Researcher: The target is a PapB/FocB family regulator of fimbrial expression from Enterobacteriaceae, and the binder is a nanobody.

Target sequence: MSSLLNGGKMFLHLRPGEVSDEMFYSLIDLSSIRSEKVVNALRDHFVESKRRVDVCSKYNVNPGYLSIKIKELQGINSKAINYYQHYNQKMGVTKIS

Starting nanobody: EVQLQESGGGLVQAGGSLRLSCAASGSTISTYEAGWYRQAPGKQREVVAVIDNFGSAGYVDSVKGRFTISRDNAKNTVYLQMNSLKPEDTAVYYCNVEDIDDPGDEEWGKGTLVTVSS

What is the site like?

Modeller: It is largely helical and rich in basic residues. Every structure and binding effect here is computed, not measured. Numbering runs sequentially along each chain, without an antibody scheme. Initially, the binder's E33 and E98 form salt bridges with target K71, and E33 also engages target R52 and S67. Binder V47 and V60 rest against target I68.

Researcher: The first mutant combines D52→T, A57→L and G58→R in CDR2. What happens?

Modeller: The original residues only graze the target between P63 and I68. Predicted affinity decreases sharply. The nanobody adopts another pose, with its T52 hydrogen-bonding to target S78 and its R58 against target M10 and L12. The added bulk may not fit the original arrangement, though no single substitution can be blamed. The starting design remains the parent.

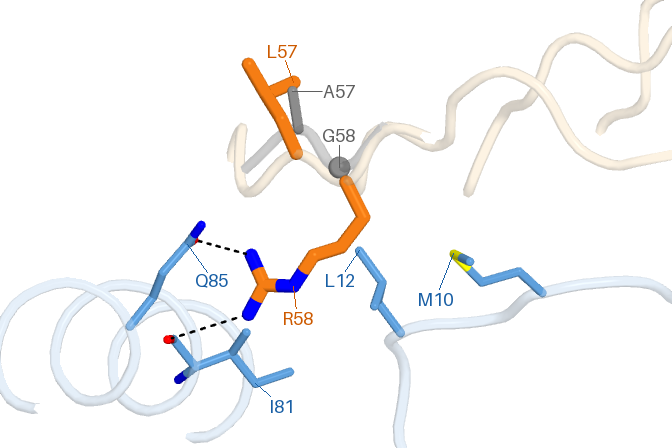
G58→R and A57→L near target M10, L12, I81 and Q85, with the old binder overlaid on the new pose (old side chains gray, new ones orange, target residues blue). Throughout, dashed lines are the polar contacts of just the one model drawn; the discussion ignores those that don't recur across predictions.

Researcher: What about V50→T and A57→P in CDR2, with I100→L in CDR3?

Modeller: Binder V50 lies against target I68 and K71, A57 brushes target N62 and G64, and I100 rests on target R52. This mutant is predicted to bind more tightly and becomes the parent. T50 stays against K71 and adds a hydrogen bond to target S67, while P57 and L100 keep similar contacts. Binder S56 loses its hydrogen bond to target G64. Threonine's hydroxyl is a plausible contributor, but this mutant does not isolate it.

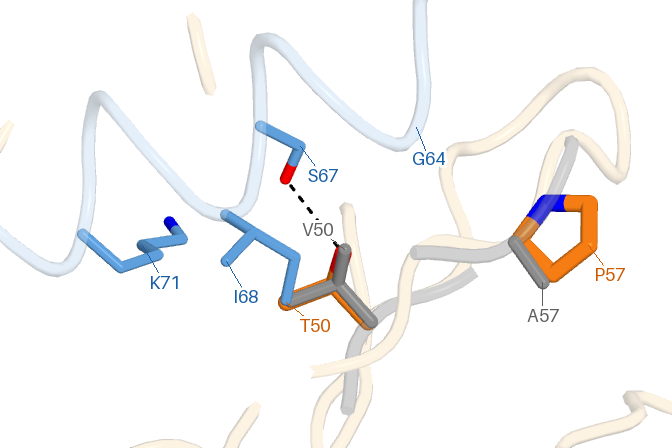
V50→T and A57→P with target G64, S67, I68 and K71.

Researcher: And E106→K, in CDR3?

Modeller: The glutamate makes marginal contact with target H13. The predicted effect is negative, so the parent stays. Lysine finds no lasting partner, and its positive charge may be unwelcome near this basic surface.

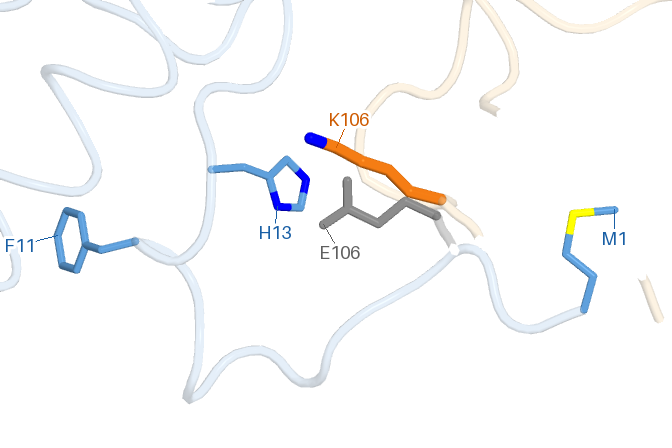
E106→K with target M1, F11 and H13.

Researcher: How does P57→T fare?

Modeller: The proline skims target N62 and G64. Predicted binding is essentially unchanged, and proline is retained. Threonine skims the same residues, although binder V60 loses contact with target I68 and binder D102 loses a salt bridge to target R15. Position 57 seems to tolerate either residue.

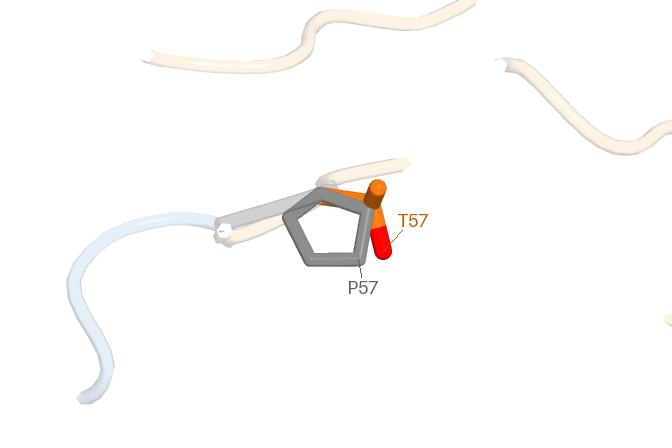
P57→T, with no target residue close enough to be drawn.

Researcher: What if CDR3 takes D105→S?

Modeller: The aspartate has no persistent target contact. Predicted affinity stays about level, and the parent stands. Serine has no partner either, so this charge appears dispensable.

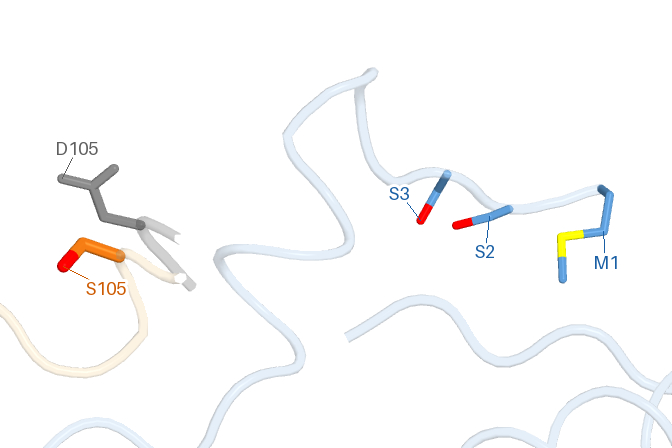
D105→S with target M1, S2 and S3.

Researcher: What does E98→H do in the same loop?

Modeller: E98 forms a salt bridge with target K71. Predicted affinity increases, making this the new parent. Histidine both hydrogen-bonds to K71 and lies against it. Its ring may cover the lysine's hydrocarbon stem while preserving a polar contact, and binder E33 still supplies a countercharge.

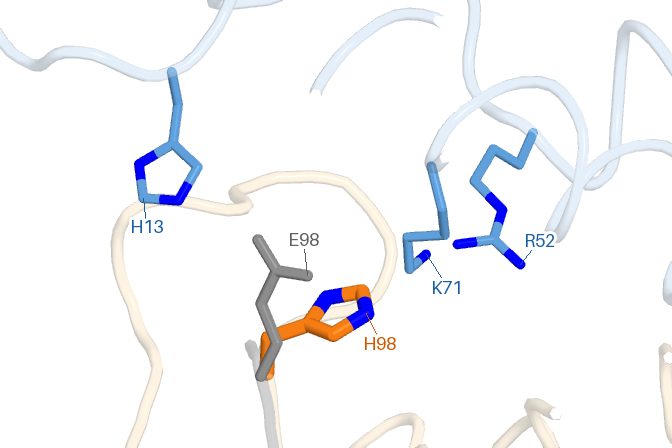
E98→H with target H13, R52 and K71.

Researcher: Suppose CDR2 takes S56→R, G58→R and Y59→L together.

Modeller: In the parent, these positions lightly touch target P63, G64 and I68. Predicted binding is far weaker, and the mutant is dropped. No reliable pose emerges, so new contacts cannot be read. The arginines may crowd the target helix.

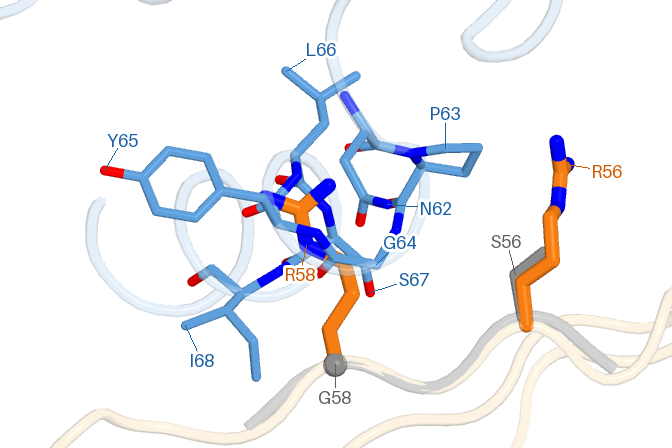
G58→R and S56→R beside target N62 through I68, with the mutant overlaid on the parent's pose.

Researcher: And S56→R alone?

Modeller: The serine just reaches target P63. This mutant is predicted to bind more weakly, so serine stays. Arginine lies against P63, but the extra contact may not repay its charge and lost flexibility. The smaller decline suggests that the other substitutions added to the previous loss.

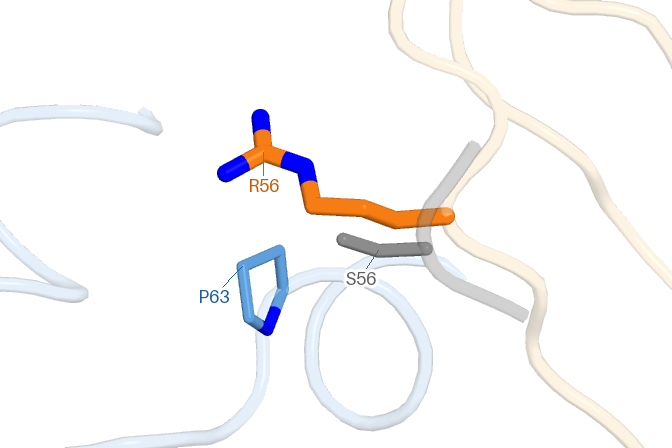
S56→R with target P63.

Researcher: What comes of the reversion T50→V?

Modeller: T50 hydrogen-bonds to target S67 and rests against K71. The predicted effect is strongly negative, and threonine is kept. The pose becomes uncertain. Valine has nearly the same shape but lacks the hydroxyl, which suggests that the hydrogen bond matters in this parent, even though the starting design docks with valine.

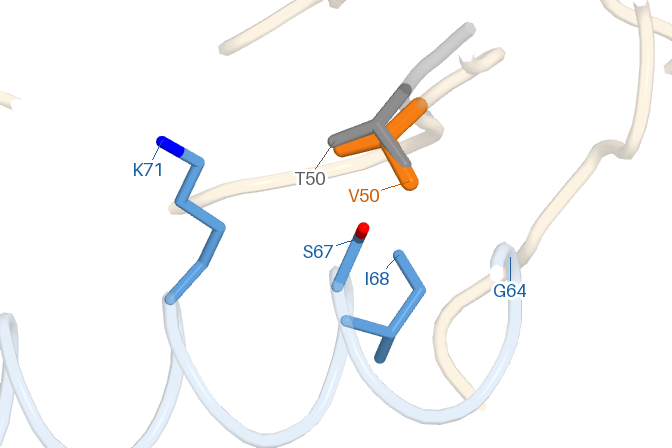
T50→V with target G64, S67, I68 and K71.

Researcher: How about Y59→E in CDR2?

Modeller: The tyrosine has only glancing contact with target I68. Predicted affinity falls steeply, leaving the parent in place. There is no dependable pose, and so light a contact does not explain the loss. Tyrosine may support the nanobody's own structure.

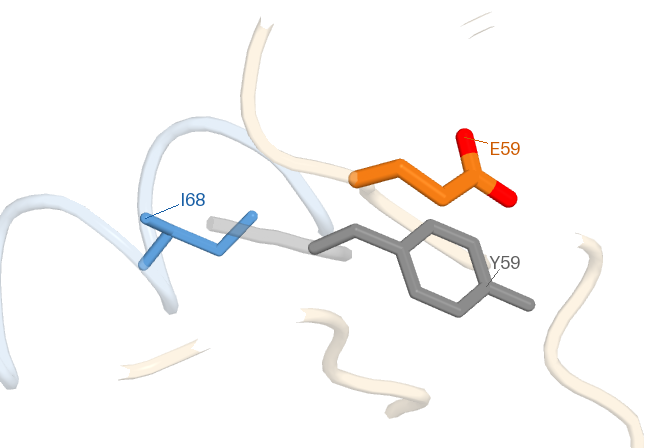
Y59→E with target I68.

Researcher: What about E33→L in CDR1, together with T50→I and Y59→F?

Modeller: E33 forms salt bridges with target R52 and K71, both E33 and T50 hydrogen-bond to target S67, and Y59 grazes target I68. The mutant is predicted to bind much more weakly and is set aside. Its placement is unresolved. Stripping polar groups from this polar patch is a likely cause, though each substitution's share is unknown.

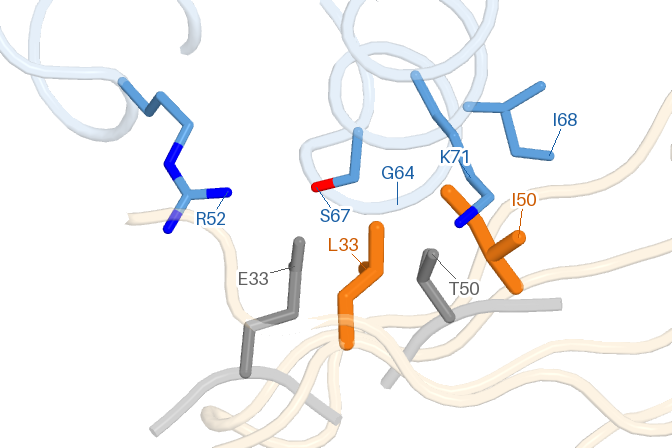
T50→I and E33→L with target R52, G64, S67, I68 and K71.

Researcher: Back in CDR3, what does D101→K do?

Modeller: D101 lies along target R51, forms a salt bridge with it and hydrogen-bonds to the backbone of target R52. Predicted affinity decreases greatly, so aspartate stays. Lysine merely brushes target P16, and binder L100 loses its hold on R52 as well. Repulsion from the arginines probably displaces this part of the loop.

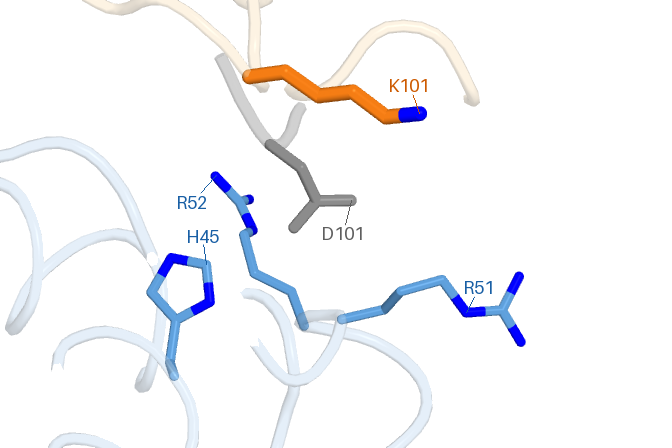
D101→K with target H45, R51 and R52.

Researcher: And L100→D, D101→N and D102→E together?

Modeller: L100 rests on target R52 and hydrogen-bonds to it through the binder's backbone, D101 holds target R51 and R52, and D102 grazes target R15. Predicted binding is much weaker, and the parent is unchanged. D100 gains a salt bridge to R52 and binder P103 meets target P16, but N101 and E102 have no stable partners. The new bridge apparently cannot replace the lost contacts.

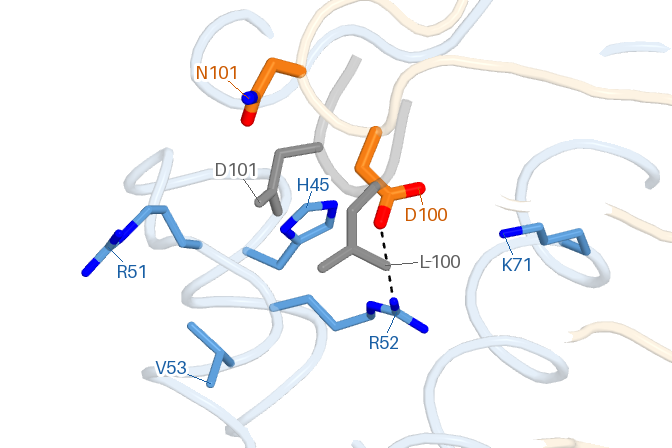
L100→D and D101→N with target H45, R51, R52, V53 and K71.

Researcher: What happens with G58→T in CDR2?

Modeller: The glycine sits lightly against target G64 and I68. The predicted effect is large and negative, so glycine remains. No convincing pose is found. Together with the arginine-bearing mutants, this suggests little room for a side chain, or a backbone shape that needs glycine.

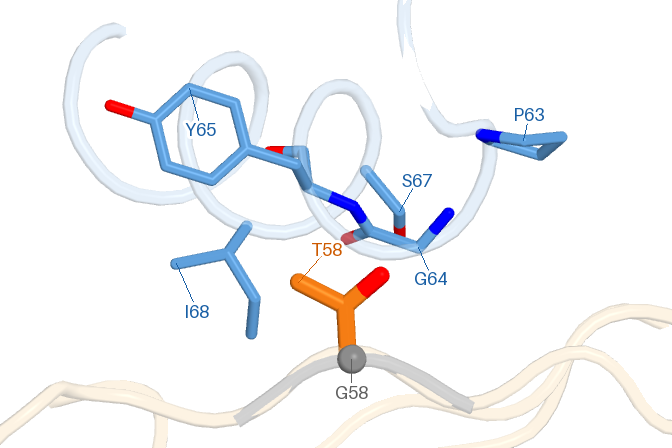
G58→T beside target P63, G64, Y65, S67 and I68, with the mutant overlaid on the parent's pose.

Researcher: Consider L100→P, D101→V and E106→S.

Modeller: L100 and D101 engage the target's R51–R52 stretch, and in this parent E106 hydrogen-bonds to target H13. Predicted affinity drops heavily, and none of these is kept. The docking is unreliable. Proline can distort the backbone and valine cannot form a salt bridge, but their effects are inseparable from that of the serine.

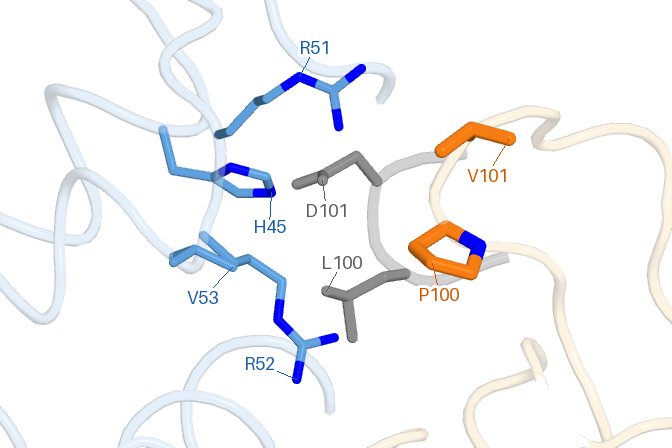
D101→V and L100→P near target H45, R51, R52 and V53, with the mutant overlaid on the parent's pose.

Researcher: What of T50→H, D52→N and D102→R?

Modeller: T50 contacts target S67 and K71, binder D52 skims target R52 and P63, and D102 just reaches target R15. This combination is predicted to bind far more weakly, so the parent holds. It has no well-defined pose. Histidine may be too large for threonine's place, and the other substitutions make the binder more positive against a basic site.

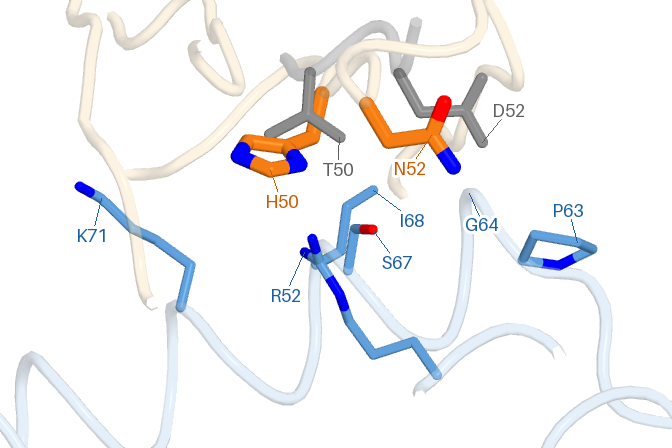
T50→H and D52→N with target R52, P63, G64, S67, I68 and K71.

Researcher: How does G104→W in CDR3 turn out?

Modeller: The glycine makes faint contact with target H13. Predicted binding is stronger, and this mutant becomes the parent. Tryptophan lies against target H13 and R15 and hydrogen-bonds to the H13 backbone. Binder P103 gains contact with target P16, while E106 loses its hydrogen bond to H13. The broad indole ring probably covers loop surface that glycine leaves open.

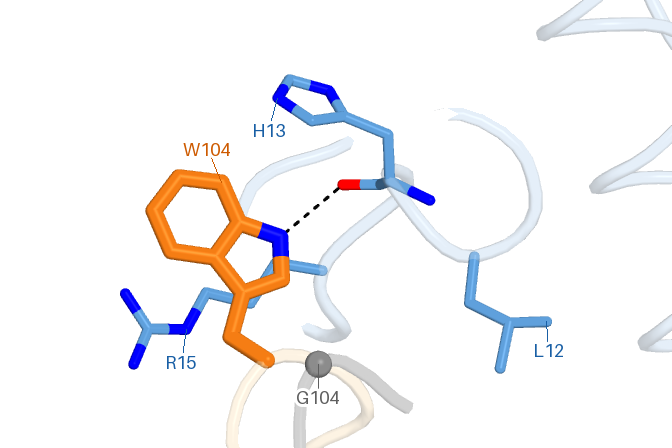
G104→W with target L12, H13 and R15.

Researcher: And D102→S?

Modeller: D102 now forms a salt bridge with target R15. Predicted affinity decreases, so aspartate is retained. Serine has no steady partner, and binder F54, H98 and P103 lose packing against target V53, K71 and P16, respectively. New contacts from W104 to P16 and E106 to H13 apparently do not compensate. The acid may help position the loop.

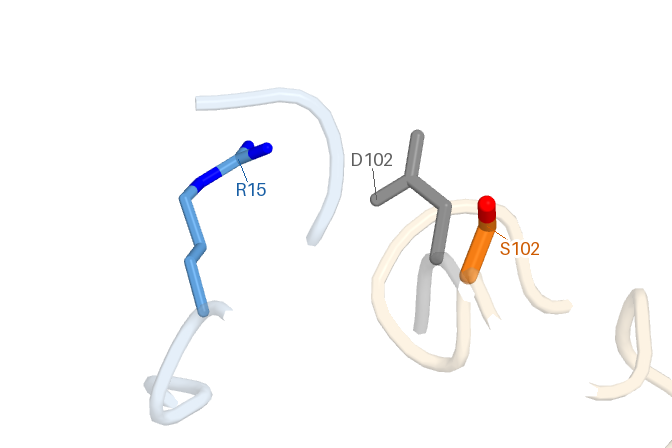
D102→S with target R15.

Researcher: Which design is best overall?

Modeller: The one carrying V50→T, A57→P, E98→H, I100→L and G104→W. It is predicted to bind much more tightly than the starting nanobody, and its interface is modelled with confidence.

Final sequence: EVQLQESGGGLVQAGGSLRLSCAASGSTISTYEAGWYRQAPGKQREVVATIDNFGSPGYVDSVKGRFTISRDNAKNTVYLQMNSLKPEDTAVYYCNVHDLDDPWDEEWGKGTLVTVSS

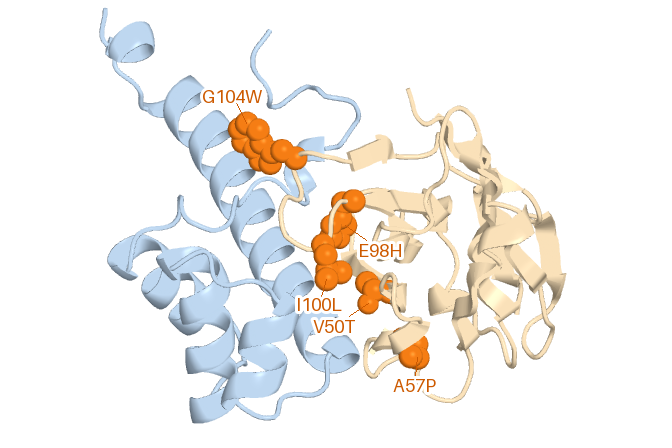
The final complex, with the target pale blue, the binder pale orange and side chains that differ from the start as orange spheres.

Researcher: So what does this target want from a binder?

Modeller: The predictions favor well-placed acids facing its basic residues: binder E33 at target R52 and K71, D101 at R51, and D102 at R15. Around target S67 and K71, they favor a small hydroxyl-bearing residue at binder position 50 and histidine at 98. Tryptophan at 104 suits the target's H13–R15 loop.

Nonpolar contacts complete the modelled interface, with binder L100 on target R52, F54 on V53, V47 and V60 on I68, and Y37 and W108 on F11, although none of these is tested alone. Binder positions 57 and 105 tolerate the alternatives tried.

The predictions argue against positive charge at binder positions 56, 101 and 106, against a side chain at 58, against exchanging Y59 for an acid, and against removing the hydroxyl at 50.